# Mutating a minibinder against a CinA C-terminal domain

The target was a CinA C-terminal domain-containing protein from Actinomycetota.

Target sequence: MTDPLVDGTRAGDLVAVLTARGETVATAESLTAGLFTATIAGVPGASNVLRGGLVVYATDLKATLAGVDPARLAEDGPVAASTARALADGARARCGADWGVGLTGVAGPDTQDGHPVGTVFLSISGAAGTSVLELGLSGDRWQIRKSAVSAAVSGLLDRVQETSAG

Starting binder sequence: DELLEVIEPELRMALRIARELAGDDEDDEPEEVEELESKEDEDTEVEVAKYKLKNGRPIEIKAEKDKKTGDIDVEIKGKIKVPEESQ

The two are predicted to dock like this:
Amino acid sequence: MTDPLVDGTRAGDLVAVLTARGETVATAESLTAGLFTATIAGVPGASNVLRGGLVVYATDLKATLAGVDPARLAEDGPVAASTARALADGARARCGADWGVGLTGVAGPDTQDGHPVGTVFLSISGAAGTSVLELGLSGDRWQIRKSAVSAAVSGLLDRVQETSAG
Amino acid sequence: DELLEVIEPELRMALRIARELAGDDEDDEPEEVEELESKEDEDTEVEVAKYKLKNGRPIEIKAEKDKKTGDIDVEIKGKIKVPEESQ
Repeated sequence: MTDPLVDGTRAGDLVAVLTARGETVATAESLTAGLFTATIAGVPGASNVLRGGLVVYATDLKATLAGVDPARLAEDGPVAASTARALADGARARCGADWGVGLTGVAGPDTQDGHPVGTVFLSISGAAGTSVLELGLSGDRWQIRKSAVSAAVSGLLDRVQETSAG
Repeated sequence: DELLEVIEPELRMALRIARELAGDDEDDEPEEVEELESKEDEDTEVEVAKYKLKNGRPIEIKAEKDKKTGDIDVEIKGKIKVPEESQ
């Protein structure tokens, strides 16, 4: 049986690798609004690795729920590399996970804060530090949100596999 | 040189993500680094590397080490475009 959210992603591999390592993940999601969490949850055995997630759709919730510094958020805005980094760090810290994933961006149909539709910042926080990258994704609102989740799954999997098992 | 050892693998990983989403776009491979800037003060060590991708587009990567914690933060500056898949 195939969960349609899991299809076309590397979520099965991610759950398997995290399970073997005894490690956990949490997310802070804006544009994807819980879709990463739902995708991971669709894999049997996800309860071994998924701590949970924060849906921080409104700008102020990024500060109050995920711990993004309000001054930095006011300065940089909700769609920014710094905000994504803080979301990943916040998810990791607030949920007590080994890994944190932060997702913020513009799913459309309108631009936001000068960013074109398809702009997504993906951040991954781990014990050795935090990375952030900016993606320019294609397609409609659903395709952008789905691709953002797939990118986060693949990025985390690659990061976990580059880090020696503890 | 510790930061340089982190920078290129991070870029290659980011470009791999873009290829996976797009199917098989090989145009976004990093080439030799064009510029390298290093900066260090009491609290941090920073390395900024500028690469030219195979398709000619520039991309900049910043790695920053917090000297107190040893944490290395990486930012890939510039948008990594994911071409529309032709499926």

No binder here was made or tested; all structures and binding effects are predictions.

## Trial 1: Leu15 to Pro, Glu47 to Lys

Neither Leu15, in the binder's first helix, nor Glu47, in its second strand, touched the target steadily. With these mutations, predicted association deteriorated sharply from that of the parent, the best design so far. No reliable complex emerged. Proline lacks a backbone NH and may have disrupted the helix, although the charge reversal could also have contributed.

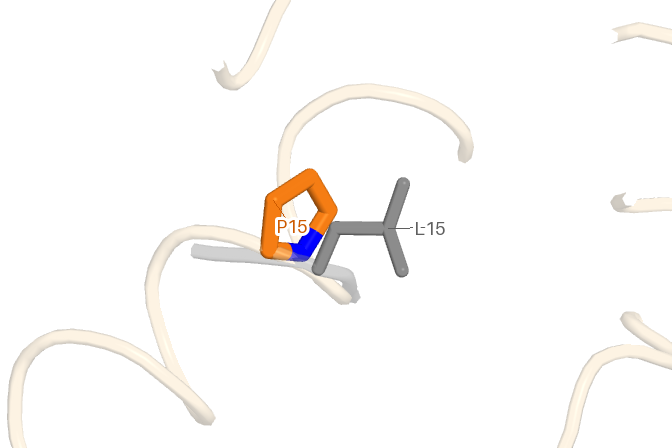
Leu15 to Pro, with no target residue near enough to draw; close-ups show old side chains gray, new ones orange and target residues blue. Throughout, dashed lines are the polar contacts of just the one model drawn; the text counts only contacts that most of the models share.

## Trial 2: Met13 to Leu, Val74 to Ser, Lys81 to Leu

The binder's helical Met13 packed against target Asp158 and Arg159. Val74, in its fourth strand, paired with the backbone of target Thr130 and Val132, while loop residue Lys81 grazed target Gly136. Together, the mutations appeared to disfavor predicted binding. Leu13 traded target Arg159 for Gly155, and Ser74 kept the pairing but lost contact with target Arg85 and Ser131. Binder Ile72 also lost its backbone bond, suggesting a loosened strand.

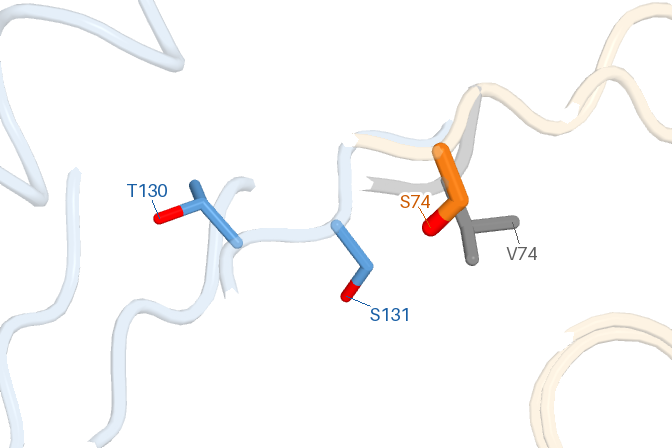
Val74 to Ser, beside target Thr130 and Ser131.

## Trial 3: Ile72 to Leu, Asp73 to Thr, Lys79 to Asn, Val82 to Thr

In the binder's strand, Ile72 made a backbone bond to target Ala128 and Asp73 a salt bridge with target Arg85. In the following loop, Lys79 bridged to target Glu134 and Val82 paired with target Gly136. This variant was predicted to bind worse. All those interactions disappeared, probably weakening both ends of the paired segment.

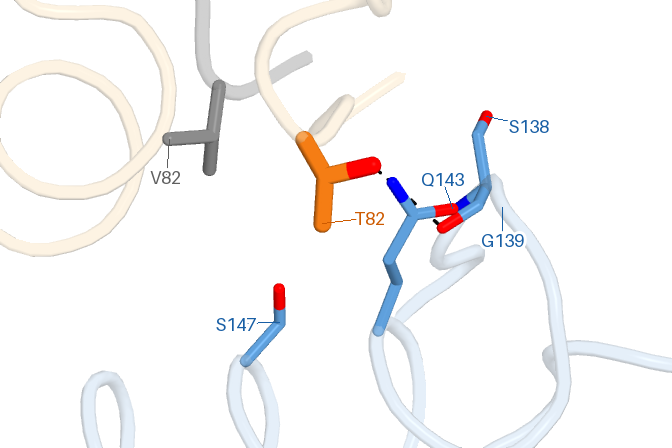
Val82 to Thr near target Ser138, Gly139, Gln143 and Ser147, with the old binder overlaid on the new pose.

## Trial 4: Met13 to Leu, Glu20 to Asp, Ile80 to Val, Pro83 to Ser

On the binder's helix, Met13 met target Asp158 and Arg159, and Glu20 bonded to target Arg10 and Ser154. In the loop, Ile80 packed on target Leu135 and Pro83 brushed target Ser138. The computed binding outlook was strongly negative. Leu13 and Asp20 kept those partners, but Val80 lost target Leu135 and a backbone bond to target Glu134. Pairing also frayed at binder positions 72 to 74, so the damage probably lay along the strand and loop.

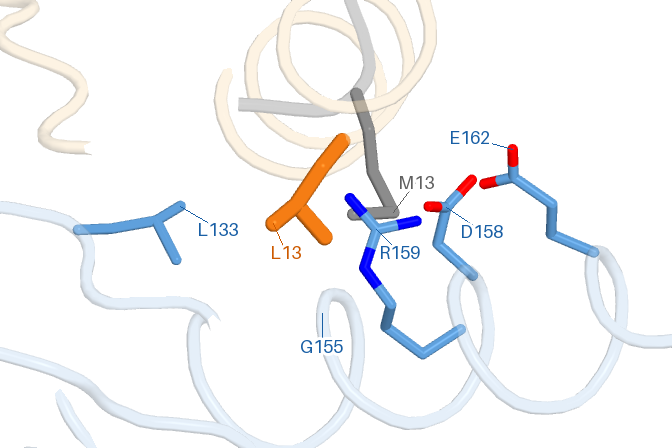
Met13 to Leu among target Leu133, Gly155, Asp158, Arg159 and Glu162.

## Trial 5: Glu10 to Trp, Ile80 to Tyr

The binder's helical Glu10 formed a salt bridge with target Arg159, and Ile80 paired with target Glu134 and Gly136. These mutations brought predicted binding down relative to the parent. Trp10 packed on target Ser131 and Arg159, and Tyr80 shifted its pairing to target Gly136 and Ser138. Aromatic bulk apparently failed to repay the loss of the salt bridges at binder positions 10 and 20.

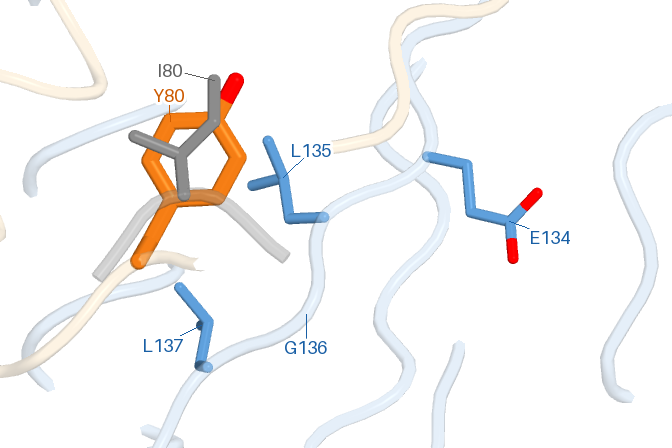
Ile80 to Tyr along target Glu134 to Leu137, with the old binder overlaid on the new pose.

## Trial 6: Ile72 to Phe, Lys79 to Arg

Binder Ile72 paired with target Ala128, while Lys79 bonded to target Thr119 and Glu134. With these mutations, modelled association weakened. Phe72 lost its pairing, and Arg79 reached instead for the backbone of target Val117 and Leu137. Preserving the positive charge had not preserved the salt bridge.

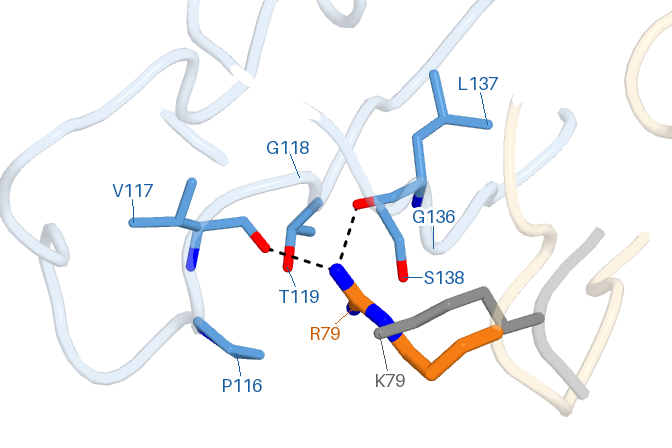
Lys79 to Arg near target Val117, Thr119, Gly136 and Leu137, with the old binder overlaid on the new pose.

## Trial 7: Ile72 to Val, Lys79 to Pro

Binder Ile72 again started from its bond to target Ala128, and Lys79 from its place along target Glu134 to Gly136. Taken together, the mutations appeared to disfavor binding in the prediction. The binder shifted, pairing Val72 with target Val132 and leaving Pro79 scarcely in contact. A slipped strand register was the likely cost.

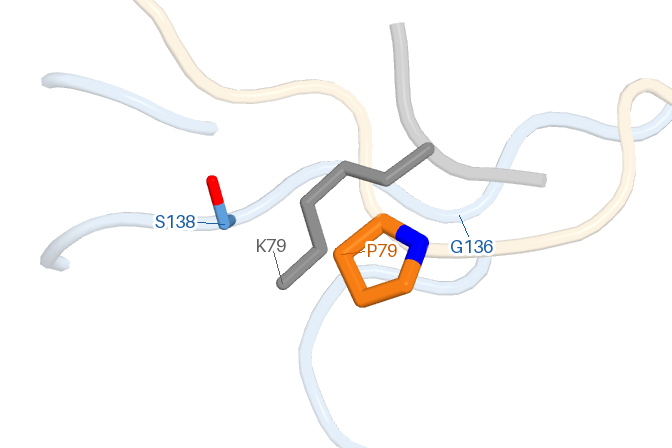
Lys79 to Pro near target Gly136 and Ser138, with the old binder overlaid on the new pose.

## Trial 8: Ile72 to Met, Glu84 to Ser

Binder Ile72 was bonded to target Ala128, and loop residue Glu84 only skimmed target Ser138. This variant was expected to bind worse. Ser84 changed little, but Met72 and binder Asp73 both lost bonds to the target backbone. Isoleucine's branched side chain favors extended strands and may have positioned this segment better.

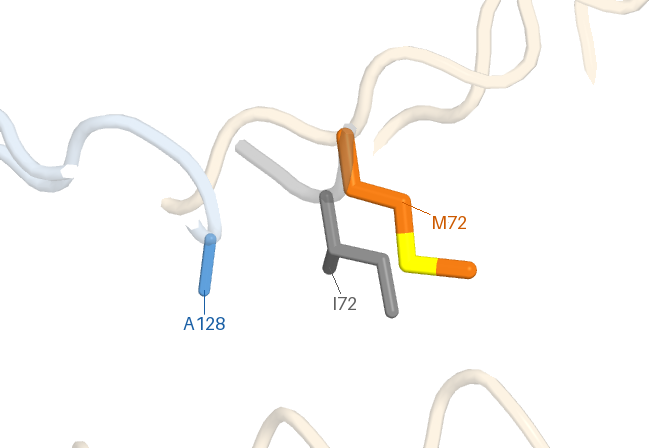
Ile72 to Met, beside target Ala128.

## Trial 9: Val74 to Ser, Lys79 to Pro

Binder Val74 paired with target Thr130 and Val132 and packed on Ser131, while Lys79 bridged to target Glu134. The predicted binding outlook was positive, and this design became the parent. Ser74 kept its backbone bonds, Pro79 packed on target Glu134 and Leu135, and binder Leu21 and Ile80 gained contacts with target Ser147 and Leu133, respectively. Proline may have stiffened the loop usefully. Both mutations had appeared in poorer variants, so their value seemed to depend on context.

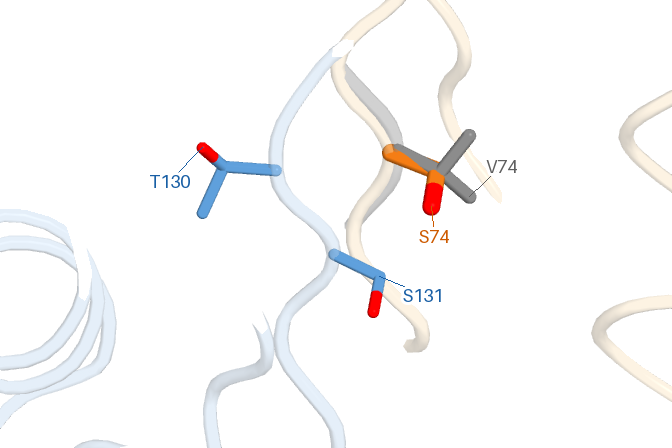
Val74 to Ser, next to target Thr130 and Ser131.

## Trial 10: Glu20 to Asp, Leu21 to Gln, Ile72 to Gln

On the binder, Glu20 engaged target Arg10 and Ser154, Leu21 packed on target Ser147, and Ile72 paired with target Ala128. The mutations sent predicted binding far below the parent's. No dependable pose remained to explain this, though making hydrophobic residues polar in both helix and strand may have unsettled the binding face.

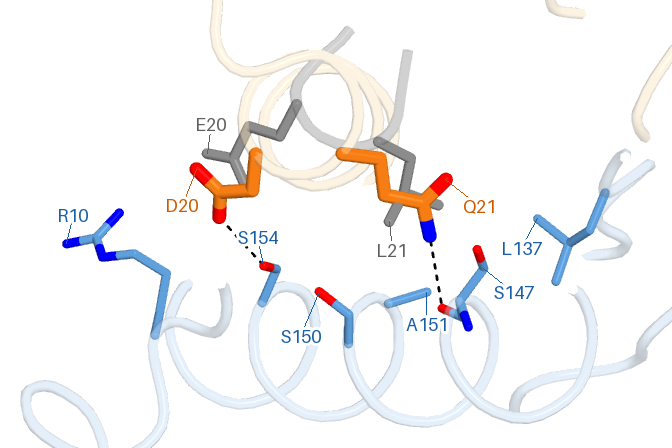
Leu21 to Gln and Glu20 to Asp near target Arg10, Ser147, Ala151 and Ser154.

## Trial 11: Thr44 to Ala, Leu53 to Asp, Asp71 to Leu, Lys81 to Leu

Thr44 and Leu53, in the binder's second strand, had no lasting target contacts. Asp71, in the fourth, grazed target Ala127 to Gly129, and Lys81 grazed target Gly136. With these mutations, predicted association improved, and all were carried forward. Only Leu71 gained packing, against target Ala128 and Gly129. That small, nonpolar patch plausibly suited leucine better than a carboxylate, although the mutation was never tried alone.

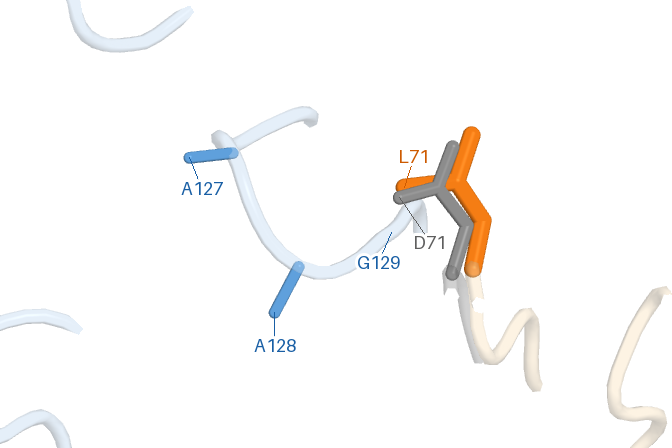
Asp71 to Leu, beside target Ala127, Ala128 and Gly129.

## Trial 12: Ala14 to Thr, Ile72 to Val, Pro83 to Leu

The binder's helical Ala14 packed on target Leu133, Ile72 paired with target Ala128, and Pro83 brushed target Ser138. Together, the mutations appeared to disfavor computed binding. Val72 kept its bond, but Thr14 barely met target Leu133, and binder Pro79 and Ile80 lost contacts with target Glu134. A larger residue at 14 or a freer backbone at 83 may have displaced the loop.

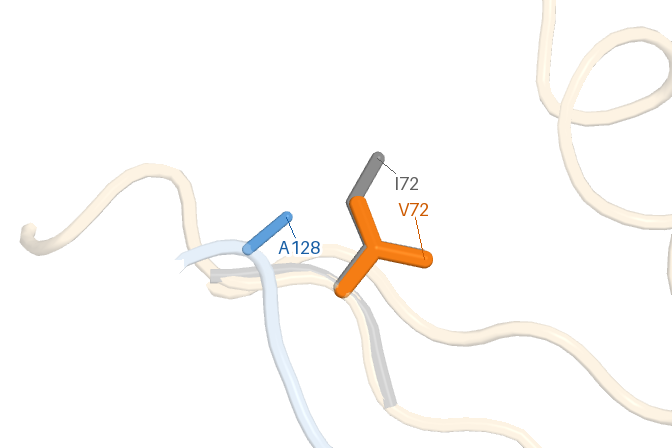
Ile72 to Val, beside target Ala128.

## Trial 13: Arg16 to Lys, Glu20 to Arg, Glu84 to Pro

Binder Arg16 and Glu20 formed salt bridges with target Asp158 and Arg10, respectively, and Glu84 skimmed target Ser138. This variant was predicted to bind about the same, and the parent was retained. Lys16 kept its bridge and Pro84 packed on target Ser138. Arg20 packed on target Arg10 and Ser154, perhaps offsetting the repulsion between the arginines.

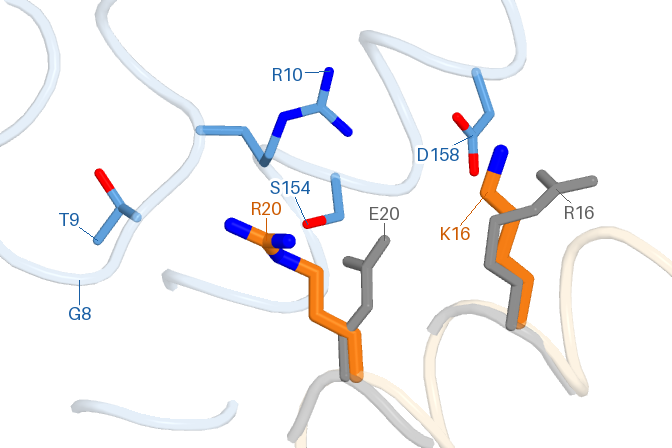
Glu20 to Arg and Arg16 to Lys near target Arg10, Ser154 and Asp158.

## Trial 14: Pro9 to Lys, Met13 to Leu, Glu85 to Leu

The binder's helical Pro9 and loop residue Glu85 had no steady partners, while Met13 packed on target Asp158. The modelled binding outlook was positive, giving a new parent. Lys9 met target Glu162, Leu13 spanned target Asp158, Arg159 and Glu162, and Leu85 stayed clear. Removing proline may have regularized the helix while placing a positive charge near an acidic patch. Leu13 had also occurred in poorer variants, so it could not be credited alone.

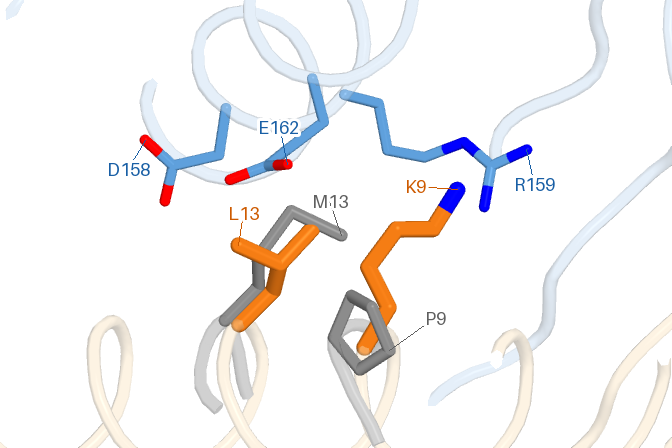
Met13 to Leu and Pro9 to Lys against target Asp158, Arg159 and Glu162.

## Trial 15: Leu71 to Ile, Glu75 to Leu, Pro79 to Tyr, Ile80 to Leu

Binder Leu71 packed on target Ala128 and Gly129, and Glu75 on target Ala81. Pro79 and Ile80 together covered target Leu133 to Gly136. These mutations took predicted binding far down. Leu75 added contact with target Val132, but Tyr79 disengaged, and Ile71 and Leu80 only grazed the surface. Shape apparently mattered more than hydrophobicity, since even leucine's and isoleucine's contacts differed.

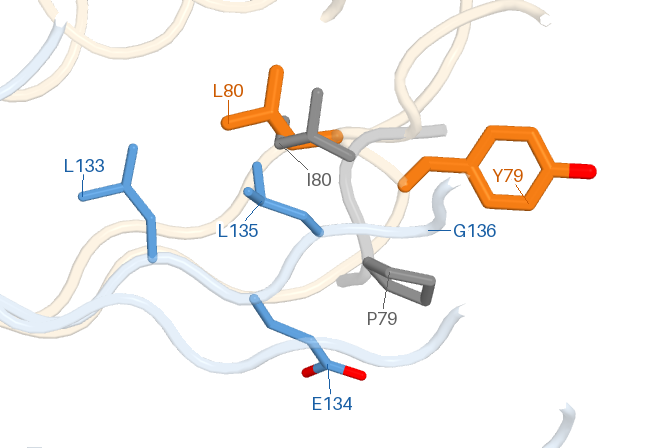
Ile80 to Leu and Pro79 to Tyr along target Leu133 to Gly136.

## Trial 16: Leu21 to Asn, Pro79 to Asp, Pro83 to Gly

Binder Leu21 packed on target Ser147, Pro79 lay along target Glu134 to Gly136, and Pro83 brushed target Ser138. With these mutations, predicted association deteriorated greatly. Asn21 barely touched the target, Asp79 and Gly83 disengaged, and binder Gly78 and Ile80 lost their bonds to target Glu134. Removing both prolines probably loosened the loop, and that glutamate may have repelled Asp79.

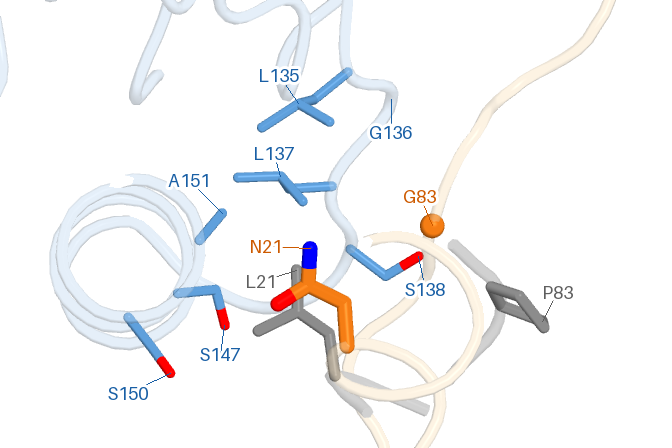
Leu21 to Asn and Pro83 to Gly near target Leu135 to Ser138, Ser147 and Ala151.

## What the target wants from a binder

The best design came from trial 14 and included the mutations of trials 9 and 11. It had a confidently modelled interface and was predicted to bind far better than the starting binder.

Final sequence: DELLEVIEKELRLALRIARELAGDDEDDEPEEVEELESKEDEDAEVEVAKYKDKNGRPIEIKAEKDKKTGLIDSEIKGPILVPELSQ

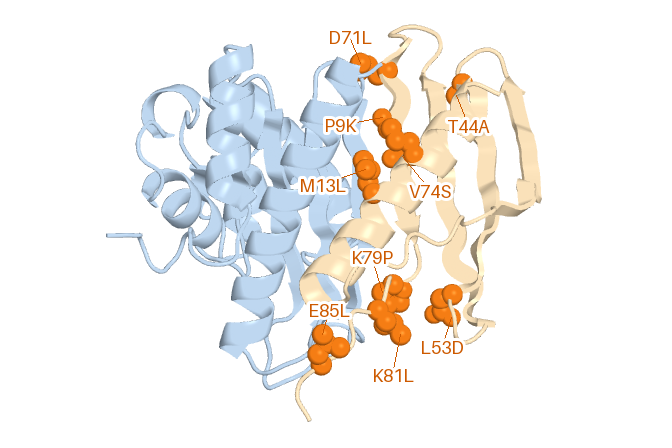
The final complex, with the target pale blue, the binder pale orange and side chains that differ from the start as orange spheres.

The predictions favored a binder strand and loop held in register along target Ala128 to Ser138, through backbone bonds from binder positions 72 to 74, 76, 80 and 82. The preferred binder side chains were leucine at 71, branched hydrophobics at 72, 76, 80 and 82, and proline at 79 alongside serine at 74.

On the binder's helix, they favored small Ala14 against target Leu133, with hydrophobic Leu13, Ile17 and Leu21 against the target helix. Complementary charges flanked these: binder Lys9, Arg12 and Arg16 toward target Glu162 and Asp158, and binder Glu10 toward target Arg159. The salt bridge of binder Glu20 seemed dispensable.

Although mutations always came in groups, the predictions argued against replacing binder Ile72 or Ile80, shortening Glu20 to Asp, making Leu21 polar, giving up Pro83, or putting proline in the middle of the helix.